The target is the phosphopantetheine attachment site family protein from Yersinia pestis.

Target sequence: MEQLLCEQLQLLLNVVSIQSHDNFFALGGDSFIAIRLTSVLRRNYGVELPLWKIFSVQTIAQIALVMEPAHQSAGRIQFVEDSI

Starting antibody Fv, numbered sequentially along each chain: VH: QVQLQQSGPRLVRPSQTLSLTCAISGDSVSNSFADWSWIRQSPSRGLEWLGRTHYLGRWQNDYAVSVKSRITVNPDTSRNQFTLQLNSVTPEDTALYYCARLAFSEYGGFWGLDYWGQGTLVTVSS VL: QSALTQPASVSGSPGQSITISCTGTSSDLGEDSFVSWYQQHPDKAPKVLLYEVSKRASGVSSRFSGSKSGNTASLTISGLQAEDQADYHCSSEKGRSGSVFGGGTKLTVL

A model of the two together, with the target as the first chain:
């Protein structure tokens, strides 16, 4: 999990090296990097990492601890309200 | 239910500052699963994103390159609102201004701009 | 001008299907893009129809569908109704660079 996370973050942040104690936000991580990370992990590697878990921790090692194998089912996708 | 209510003057003279306010109900301006944007629309330019504010442990502001030197977007948590200030306006800044929420998908992605204010037509003229 | 290119207008008769295209660069509409579509009636704010290329927002009729191939996204409206007469905008979310929009398409229902 951690090695996969580091590889994906190196690509998304365009950085050469990432250590497990590095702070995701100090590396230049933000909500948009987290969104892209979550999408890539689920789509390409079958790994679940919801945004609220990323937002709850700080280091690469901490993020890796909350990554999980993906469940079958799209029932967790939230929808936009039609109250315009 | 989320609602965005805009306020601000409709006529601004050239070289002055355009100031608009967007009051939020049904959500918090500090909601980390959304950002709060200003977008304008004119017949010649269509929809144009101007900038946003977003809270995740700290406030982050991002601005369109075309207005970056003149724009400020400020959150106000005590009033649950955010503002647009656009300095040194010209007649080319005449447009219909919207505030909007960009909601984040839990599973990576965006739900798009899902709530919009009612719009404010701002005219820049002498 | 607009980062994304849409036809200026399209028309169709009630009951027909129409498709509105939205084309951009690989940076804006490539493989990992987040595409949305908005409907805007006269004197109203835009309303999100589709997000993530093809997913319908809450309460949006299944008559609205979306797809993307290469750097072109498409909105298809089947079973045209008079109430579908509106402007339609595509967008891509670029992260810190914000939302980029197409020039908009005016749909006329004949």
């Amino acid at each position: 999990m951690e090695q996969l996370l580091c590889e994906q973050l190196q690509l998304l942040l365009n950085v050469v090296s990432i250590q497990s104690h590095d702070n995701f936000f100090a590396l230049g991580g933000d909500s948009f990097i987290a969104i892209r990370l979550t999408s890539v992990l689920r789509r390409n590697y079958g790994v679940e990492l919801p945004l609220w878990k990323i937002f709850s921790v700080q280091t690469i090692a901490q993020i890796a601890l909350v990554m999980e194998p993906a469940h079958q089912s799209a029932g967790r996708i939230q929808f936009v309200e039609d109250s315009i | 239910q989320v609602q965005l209510q805009q306020s601000g003057p409709r006529l601004v003279r050239p070289s002055q500052t355009l100031s608009l306010t967007c009051a939020i109900s049904g959500d918090s301006v500090s909601n980390s699963f959304a950002d709060w944007s200003w977008i304008r629309q004119s017949p010649s330019r269509g929809l144009e994103w101007l900038g946003r504010t977003h809270y995740l442990g700290r406030w982050q502001n991002d601005y369109a390159v075309s207005v970056k030197s003149r724009i400020t977007v400020n959150p106000d948590t005590s009033r649950n609102q955010f503002t647009l200030q656009l300095n040194s306006v010209t007649p080319e800044d005449t447009a219909l201004y919207y505030c909007a929420r960009l909601a984040f998908s839990e599973y990576g992605g965006f739900w798009g701009l899902d709530y919009w204010g009612q719009g404010t037509l701002v005219t820049v003229s002498s | 001008q607009s980062a994304l290119t849409q036809p200026a207008s399209v028309s169709g008769s009630p009951g027909q299907s129409i498709t509105i295209s939205c084309t951009g660069t690989s940076s804006d509409l490539g493989e990992d893009s987040f595409v949305s579509w908005y409907q805007q009636h006269p004197d109203k704010a835009p309303k999100v129809l589709l997000y993530e290329v093809s997913k319908r927002a809450s309460g949006v009729s299944s008559r609205f569908s979306g797809s993307k191939s290469g750097n072109t996204a498409s909105l298809t409206i089947s079973g045209l109704q008079a109430e579908d007469q509106a402007d339609y905008h595509c967008s891509s979310e670029k992260g810190r660079s914000g939302s980029v929009f197409g020039g908009g398409t005016k749909l006329t229902v004949l």

All structures and binding effects described here were computed, and none was measured.

Round 1 made heavy-chain Ser32→Asn + Phe33→Gln in CDR-H1. Ser32 had rested against target Phe55, and Phe33 against target Leu51, Trp52 and Phe55. The variant ranked lower than the start, which remained the working design. It could not be placed reliably on the target, so its contacts were unknown, but a polar glutamine was probably a poor match for that hydrophobic patch.

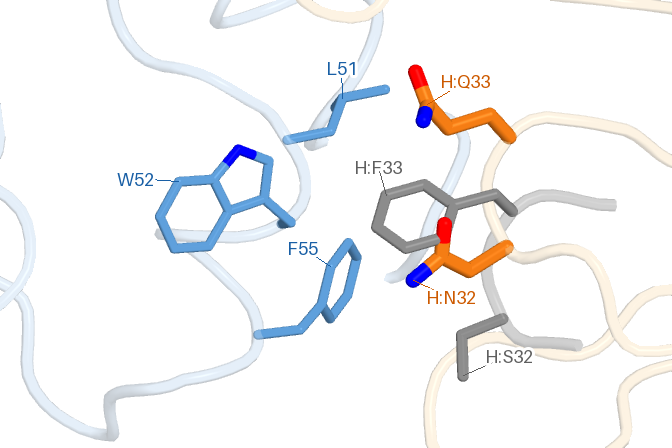
Heavy-chain Ser32→Asn + Phe33→Gln near target Leu51, Trp52 and Phe55, with old side chains gray, new ones orange and target residues blue. Dashes in these pictures mark polar contacts in a single prediction; the text counts only contacts that most of the models share.

Round 2 tried heavy-chain Leu56→Val + Gly57→Tyr in CDR-H2. Leu56 had touched target Phe25 and Phe55, while Gly57 had no consistent partner. The pair was predicted to improve binding and was carried forward. In a shifted pose, Val56 kept the leucine's contacts, Tyr57 leaned on target Phe25, and heavy-chain Tyr107 reached target Trp52. Added aromatic packing plausibly helped, although neither replacement was tested alone.

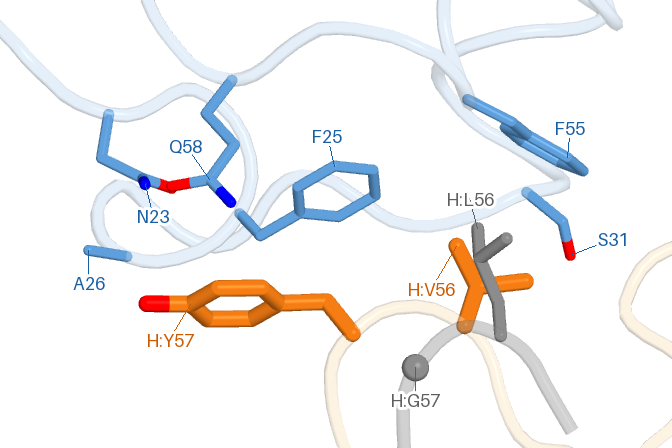
Heavy-chain Leu56→Val + Gly57→Tyr beside target Phe25 and Phe55.

Round 3 combined heavy-chain Ser32→Asp + Tyr107→Gly. Ser32 had contacted target Phe55, while Tyr107 in CDR-H3 lay against target Pro50 and Trp52 and hydrogen-bonded through its backbone to Arg42. This scored below the working design. Asp32 still met Phe55 and Gly107 kept the backbone bond, but the ring's packing disappeared, as did that of heavy-chain Glu106 on Trp52. A barer, more flexible loop was the likely cause.

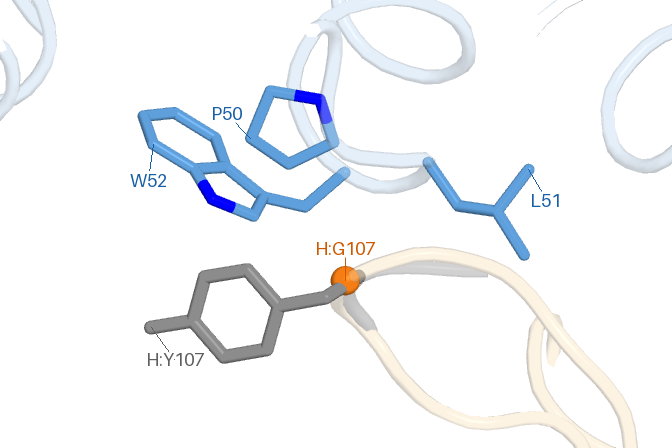
Heavy-chain Tyr107→Gly with target Pro50, Leu51 and Trp52.

In round 4, heavy-chain Phe33→Leu + light-chain Asp32→Ser altered the ring facing target Leu51, Trp52 and Phe55 and the carboxylate paired with target Arg43. The variant was predicted to bind far worse. No dependable pose emerged. Giving up aromatic surface and a salt bridge together may have weakened the hold of both chains.

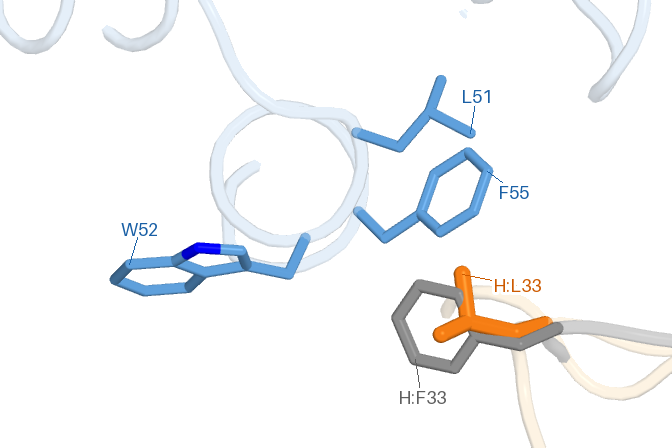
Heavy-chain Phe33→Leu near target Leu51, Trp52 and Phe55.

Round 5 brought heavy-chain Val56→Ile + Tyr57→Gly + Phe104→Leu + light-chain Lys94→Leu. On the target, Val56 had touched Phe25 and Phe55, Tyr57 had touched Phe25, Phe104 had covered Ser31, Phe32 and Ile35, and Lys94 had only grazed Arg36. The combination ranked far lower. Its binding geometry was uncertain, leaving the removal of the aromatic rings as a reasonable but unproven explanation.

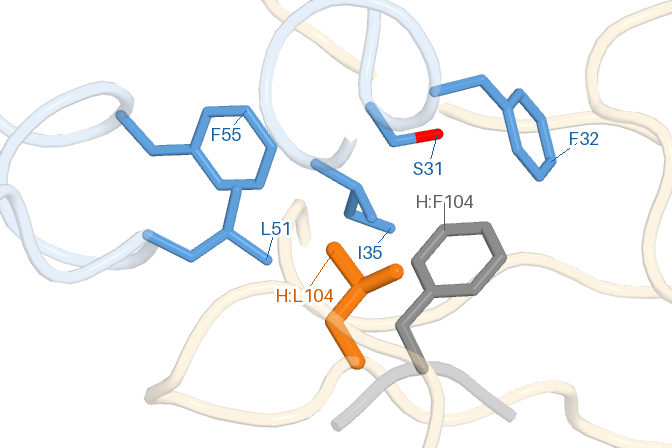
Heavy-chain Phe104→Leu among target Ser31, Phe32, Ile35, Leu51 and Phe55.

Round 6 tested heavy-chain Phe104→Gln + light-chain Asp32→Tyr + light-chain Arg96→Lys. Phe104 had sat on target Ser31, Phe32 and Ile35. Asp32 had paired with target Arg43, and Arg96 with target Asp30 and the Gly28 backbone. The set was predicted to impair binding. The pose moved, with Gln104 hydrogen-bonding to Ser31 and touching Ile35, and Tyr32 meeting target Val40, Arg43 and Asn44. Lys96 kept only the salt bridge. The new contacts apparently did not repay what was lost, and heavy-chain Asp62 also came near the like-charged Asp30.

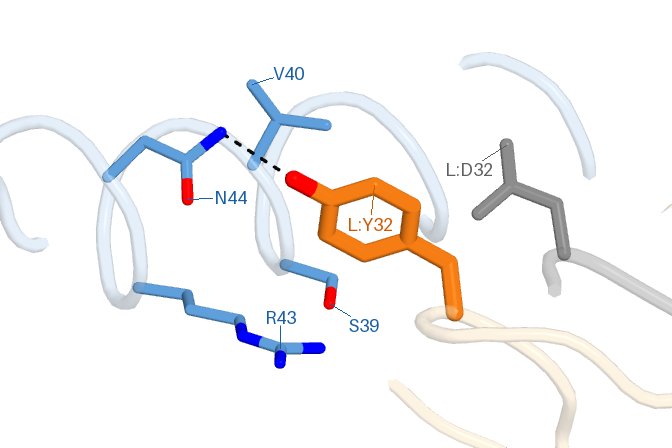
Light-chain Asp32→Tyr beside target Val40, Arg43 and Asn44.

Round 7 made heavy-chain Gln60→Arg + Gly108→Tyr. Gln60 had hydrogen-bonded to target Asp30, and Gly108 had brushed target Thr38 and Leu51. Predicted binding was about unchanged, and the working design stayed. Tyr108 packed against target Thr38 and Arg42 and bonded to Glu48, but Arg60 touched Asp30 without a hydrogen bond, and heavy-chain Tyr107 lost its bond to Arg42. Gains and losses seemed to cancel.

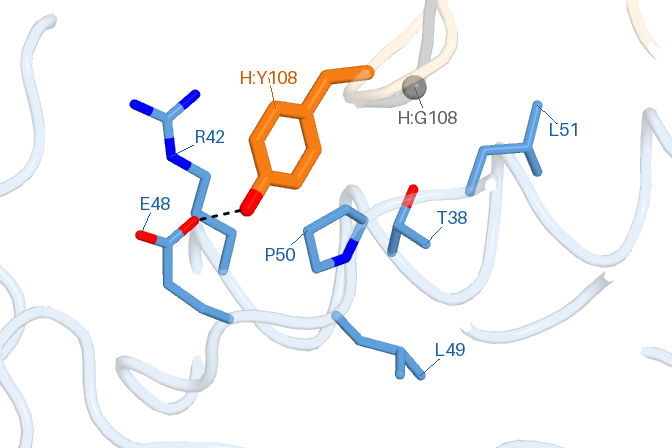
Heavy-chain Gly108→Tyr with target Thr38, Arg42 and Glu48.

Round 8 took heavy-chain Tyr57→Gly + Phe104→Leu, changing the rings that met target Phe25 and target Ser31, Phe32 and Ile35, respectively. It scored far below the working design and gave no trustworthy pose. These two replacements from round 5 were therefore enough for a large drop, though their separate shares were unresolved.

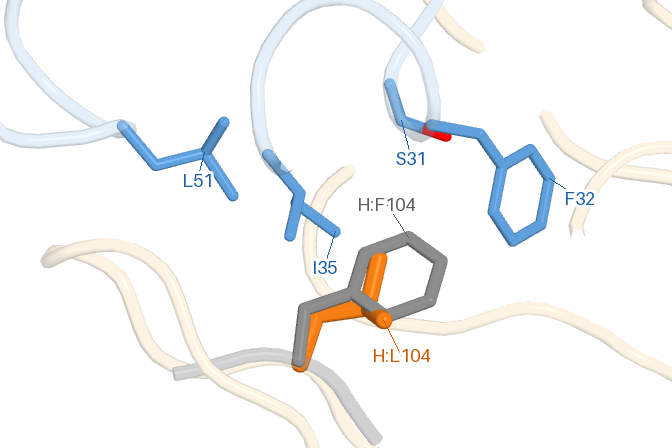
Heavy-chain Phe104→Leu, overlaid on the earlier design's pose, near target Ser31, Phe32 and Ile35.

Round 9 changed CDR-H2 with heavy-chain Val56→Ile + Tyr57→Pro + Arg58→Gln. Val56 had contacted target Phe25 and Phe55, Tyr57 had leaned on Phe25, and Arg58 had hydrogen-bonded to that residue's backbone. The variant ranked lower. Ile56 preserved the packing, but Pro57 only skimmed Phe55 and Gln58 found no lasting partner, suggesting that a looser grip around Phe25 was responsible.

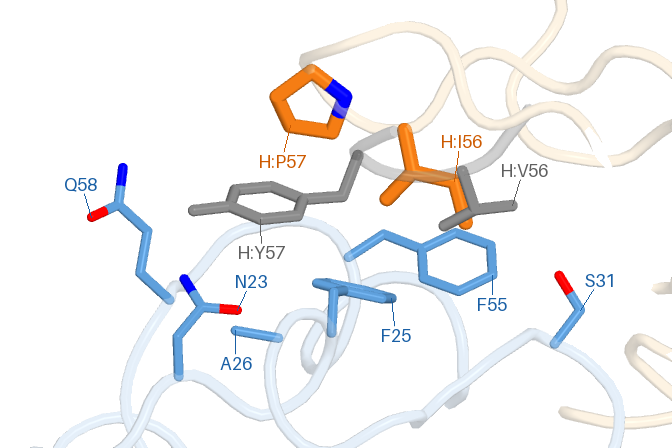
Heavy-chain Val56→Ile + Tyr57→Pro beside target Phe25 and Phe55.

Round 10 introduced heavy-chain Asp35→Ser + His54→Asn + Tyr107→Phe + Gly109→Asp. Asp35 and Gly109 had lightly touched target Phe32 and Ile35, respectively. His54 had bonded to target Ser31, and Tyr107 had engaged target Arg42, Pro50 and Trp52. This variant was predicted to bind better and became the working design. Asn54 kept the hydrogen bond, Phe107 kept Arg42 and Pro50, Ser35 stayed marginal, and Asp109 had no stable contact. Heavy-chain Leu102 gained packing against Phe32, while heavy-chain Phe110 drew back from Phe32 and Ile35. These contacts did not clearly explain the gain.

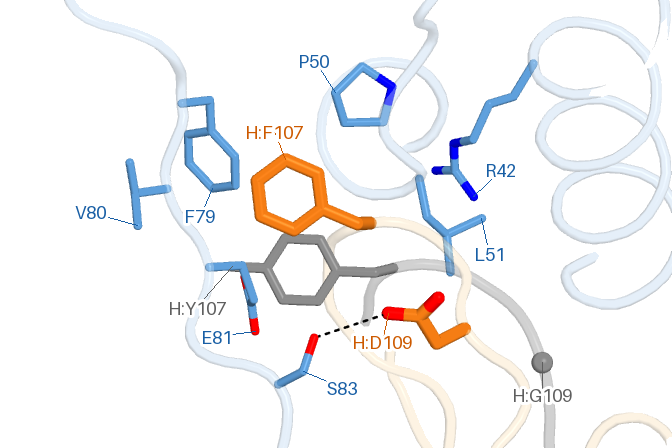
Heavy-chain Tyr107→Phe + Gly109→Asp near target Arg42, Pro50 and Leu51.

Round 11 tried heavy-chain Asn54→His + Tyr57→Pro + Phe107→Tyr. Their target partners had been Ser31 for Asn54, Phe25 and Gln58 for Tyr57, and Arg42 and Pro50 for Phe107. The result scored below the working design. His54 and Tyr107 held the same partners, while Pro57 retained only Phe25. Proline, with less surface and a constrained backbone, was a plausible culprit here and in round 9.

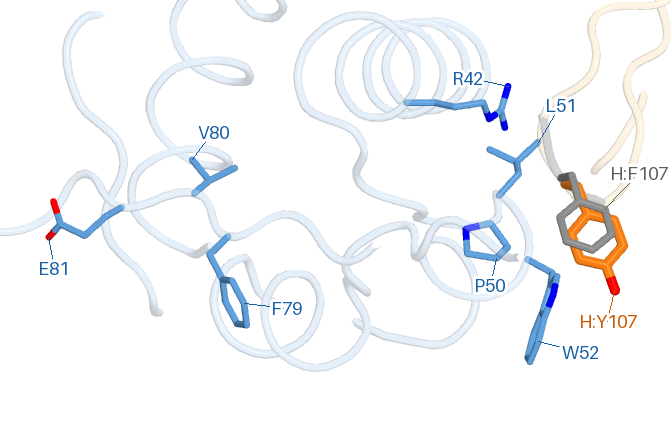
Heavy-chain Phe107→Tyr with target Arg42, Pro50 and Trp52.

Round 12 combined heavy-chain Phe107→Lys + light-chain Ser58→Lys + light-chain Gly95→Tyr. Phe107 had engaged target Arg42 and Pro50, Ser58 had no regular contact, and Gly95 had grazed target Phe32. Binding was predicted to be worse. Lys107 made only glancing contacts and Lys58 no steady ones. Tyr95 packed against target Phe32 and Arg36, but light-chain Asp32 and Glu93 lost their backbone bonds to Arg36. The added ring probably could not offset the losses on both chains.

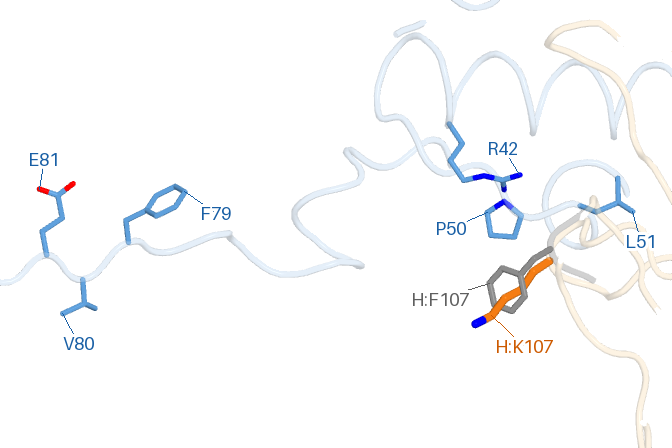
Heavy-chain Phe107→Lys near target Arg42, Pro50 and Leu51.

Round 13 made heavy-chain Leu102→Ile + Phe104→Leu + light-chain Glu93→Asp + light-chain Lys94→Ile. Leu102 and Glu93 had touched target Phe32, and Phe104 had spanned target Ser31, Phe32, Ile35 and Leu51. Glu93 also had a backbone bond to target Arg36, which Lys94 brushed. The variant ranked about level and was not kept. Leu104 held only Ile35 and Leu51, but Asp93 added a salt bridge to Arg36, and heavy-chain Ser35 and Phe110 joined Ile102 against Phe32. Those gains may have compensated for the missing ring.

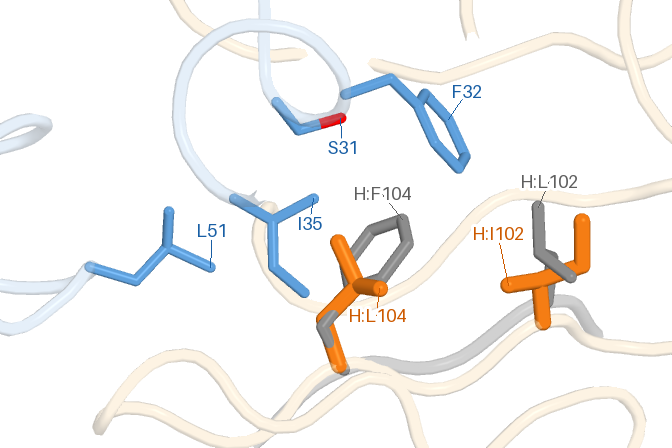
Heavy-chain Leu102→Ile + Phe104→Leu among target Ser31, Phe32, Ile35 and Leu51.

Round 14 tested heavy-chain Phe107→Tyr + Asp109→Gly + Phe110→Tyr. Phe107 had met target Arg42 and Pro50, Asp109 had lacked a steady partner, and Phe110 had hardly reached target Phe32 and Ile35. The variant scored above the working design and replaced it. Tyr107 kept the same contacts, Gly109 skimmed Ile35, and Tyr110 packed against Phe32 and Ile35. Heavy-chain Arg58 also gained a bond to the target Gly29 backbone. Glycine may have let the loop seat Tyr110 on this nonpolar surface, but their effects were not separated.

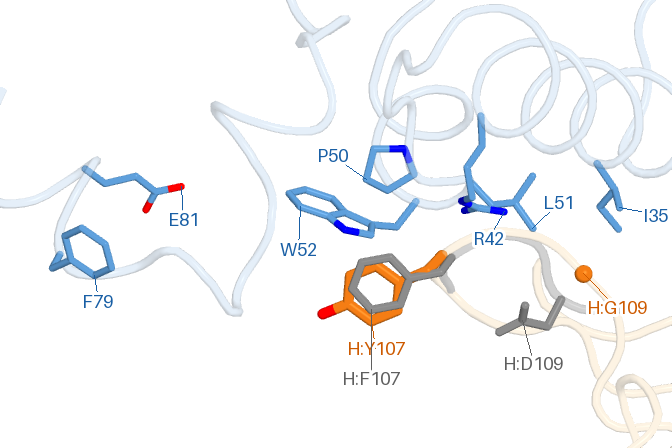
Heavy-chain Phe107→Tyr + Asp109→Gly beside target Ile35, Arg42 and Pro50.

Round 15 brought heavy-chain Phe33→Tyr + Val56→Ile + light-chain Gly95→Trp + light-chain Arg96→Asn. On the target, Phe33 had covered Leu51, Trp52 and Phe55, Val56 had met Phe25 and Phe55, Gly95 had brushed Phe32, and Arg96 had engaged Gly28, Asp30, Phe32 and Ile33. The set was predicted to impair binding greatly. In an altered pose, Tyr33 lost steady contact, Ile56 and Trp95 both lay on Phe32 and Ile35, and Asn96 offered Asp30 a hydrogen bond in place of a salt bridge. Heavy-chain Tyr57 left Phe25 for the patch Phe33 had covered. The bulky tryptophan may have helped push the antibody out of register.

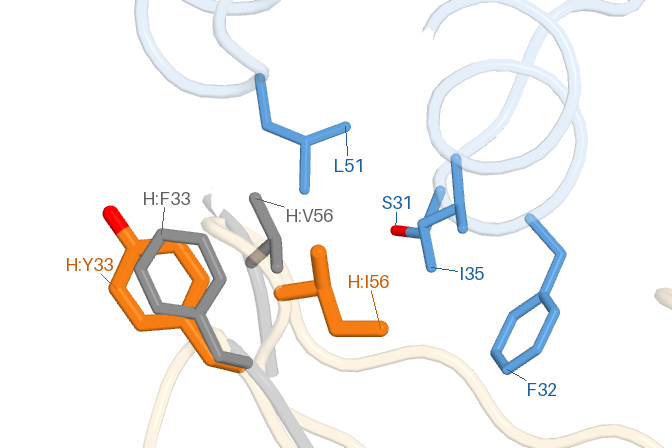
Heavy-chain Phe33→Tyr + Val56→Ile, with the old binder overlaid on the new pose, near target Ser31, Phe32, Ile35 and Leu51.

Round 16 tried light-chain Asp32→Gly + Gly95→Ala. Asp32 had formed salt bridges with target Arg36 and Arg43 and a hydrogen bond with Ser39, while Gly95 had grazed target Phe32. The pair ranked lower. Both new residues made only faint contact, and heavy-chain Gln60 lost target Asp30. Removing the negative charge between the arginines was the likeliest cost, consistent with rounds 4 and 6.

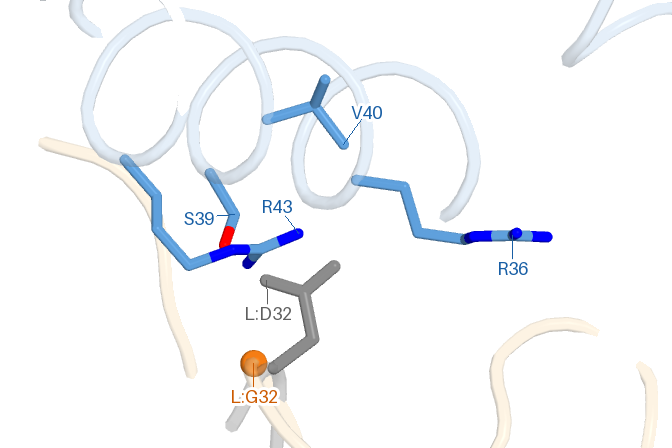
Light-chain Asp32→Gly with target Arg36, Ser39 and Arg43.

Round 17 combined heavy-chain Arg58→Lys + Phe104→Leu + light-chain Phe34→Tyr. Arg58 had bonded to the target backbone at Phe25 and Gly29, Phe104 had spanned target Ser31, Phe32, Ile35 and Leu51, and Phe34 had touched Ile35. The variant was predicted to bind worse. Tyr34 kept its contact, but Leu104 retained only Ile35 and Lys58 scarcely reached Phe25. Lysine probably could not reproduce the bridging by arginine's broad guanidinium group, and leucine's reduced coverage lacked the apparent compensation of round 13.

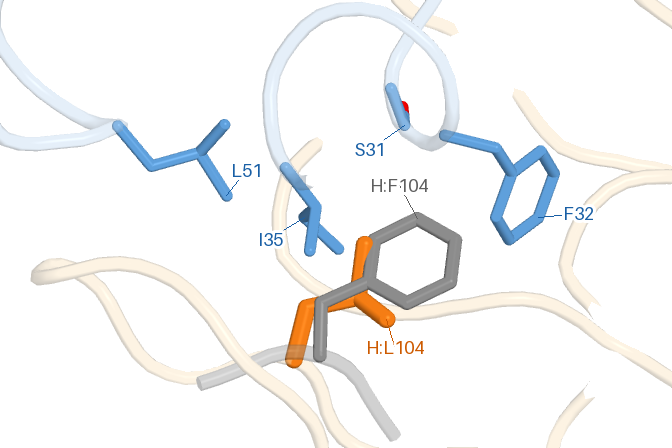
Heavy-chain Phe104→Leu beside target Ser31, Phe32, Ile35 and Leu51.

Round 18 made heavy-chain Ser35→Asp + Val56→Leu + Arg58→Lys. Ser35 had brushed target Phe32, Val56 had met target Phe25 and Phe55, and Arg58 had bridged the target backbone at Phe25 and Gly29. This scored far below the working design. Leu56 kept the packing, but Asp35 and Lys58 had no steady contacts. Heavy-chain Tyr107 lost its bond to target Arg42, and light-chain Asp32 its salt bridge to target Arg36. Lost backbone bonds and an acid near a nonpolar surface may both have contributed.

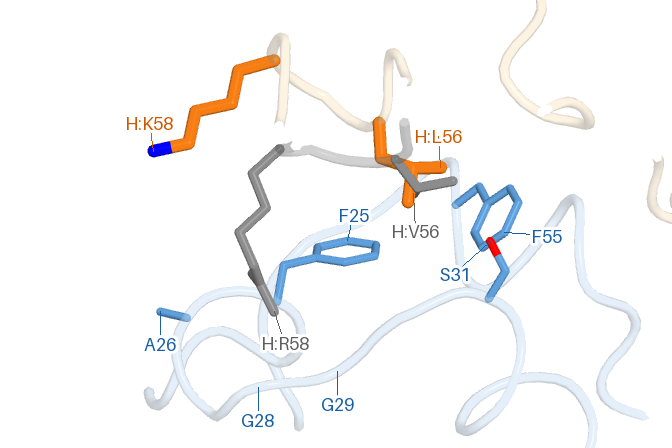
Heavy-chain Val56→Leu + Arg58→Lys near target Phe25, Gly29 and Phe55.

The best design overall came from round 14. It carried heavy-chain Asp35→Ser + His54→Asn + Leu56→Val + Gly57→Tyr + Phe110→Tyr and ranked far higher than the start, with a moderately confident predicted interface.

Final sequences: VH: QVQLQQSGPRLVRPSQTLSLTCAISGDSVSNSFASWSWIRQSPSRGLEWLGRTNYVYRWQNDYAVSVKSRITVNPDTSRNQFTLQLNSVTPEDTALYYCARLAFSEYGGYWGLDYWGQGTLVTVSS VL: QSALTQPASVSGSPGQSITISCTGTSSDLGEDSFVSWYQQHPDKAPKVLLYEVSKRASGVSSRFSGSKSGNTASLTISGLQAEDQADYHCSSEKGRSGSVFGGGTKLTVL

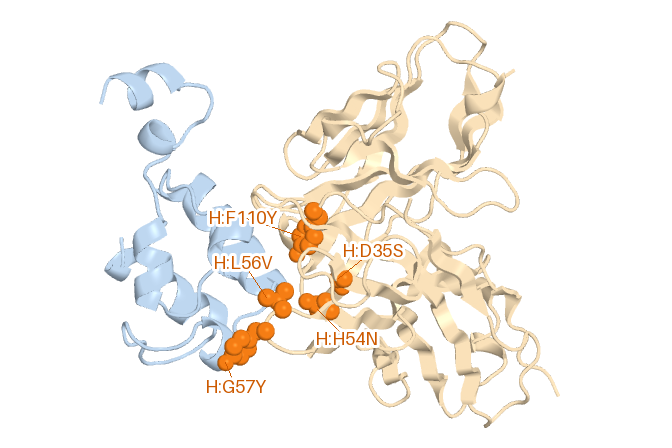
The whole final complex, with the target pale blue, the binder pale orange and side chains that differ from the start as orange spheres.

For this target, the predictions favored aromatic cover over the hydrophobic surfaces. That meant heavy-chain Phe33 on target Leu51, Trp52 and Phe55, heavy-chain Tyr57 beside a compact Val56 on target Phe25, and heavy-chain Phe104 and Tyr110 on target Phe32 and Ile35. Either tyrosine or phenylalanine served at heavy-chain 107, against target Pro50.

Around that core, they favored matched polar groups: light-chain Asp32 between target Arg36 and Arg43, light-chain Arg96 and heavy-chain Gln60 at target Asp30, heavy-chain Asn54 at target Ser31, and heavy-chain Arg58 on the target backbone at Phe25 and Gly29, with a small neutral serine at heavy-chain 35. They generally disfavored stripping the rings, proline at heavy-chain 57, lysine at heavy-chain 58, bulky residues at light-chain 95 and loss of the acid at light-chain 32. Since every round changed several residues, each of these preferences remained an inference from combinations.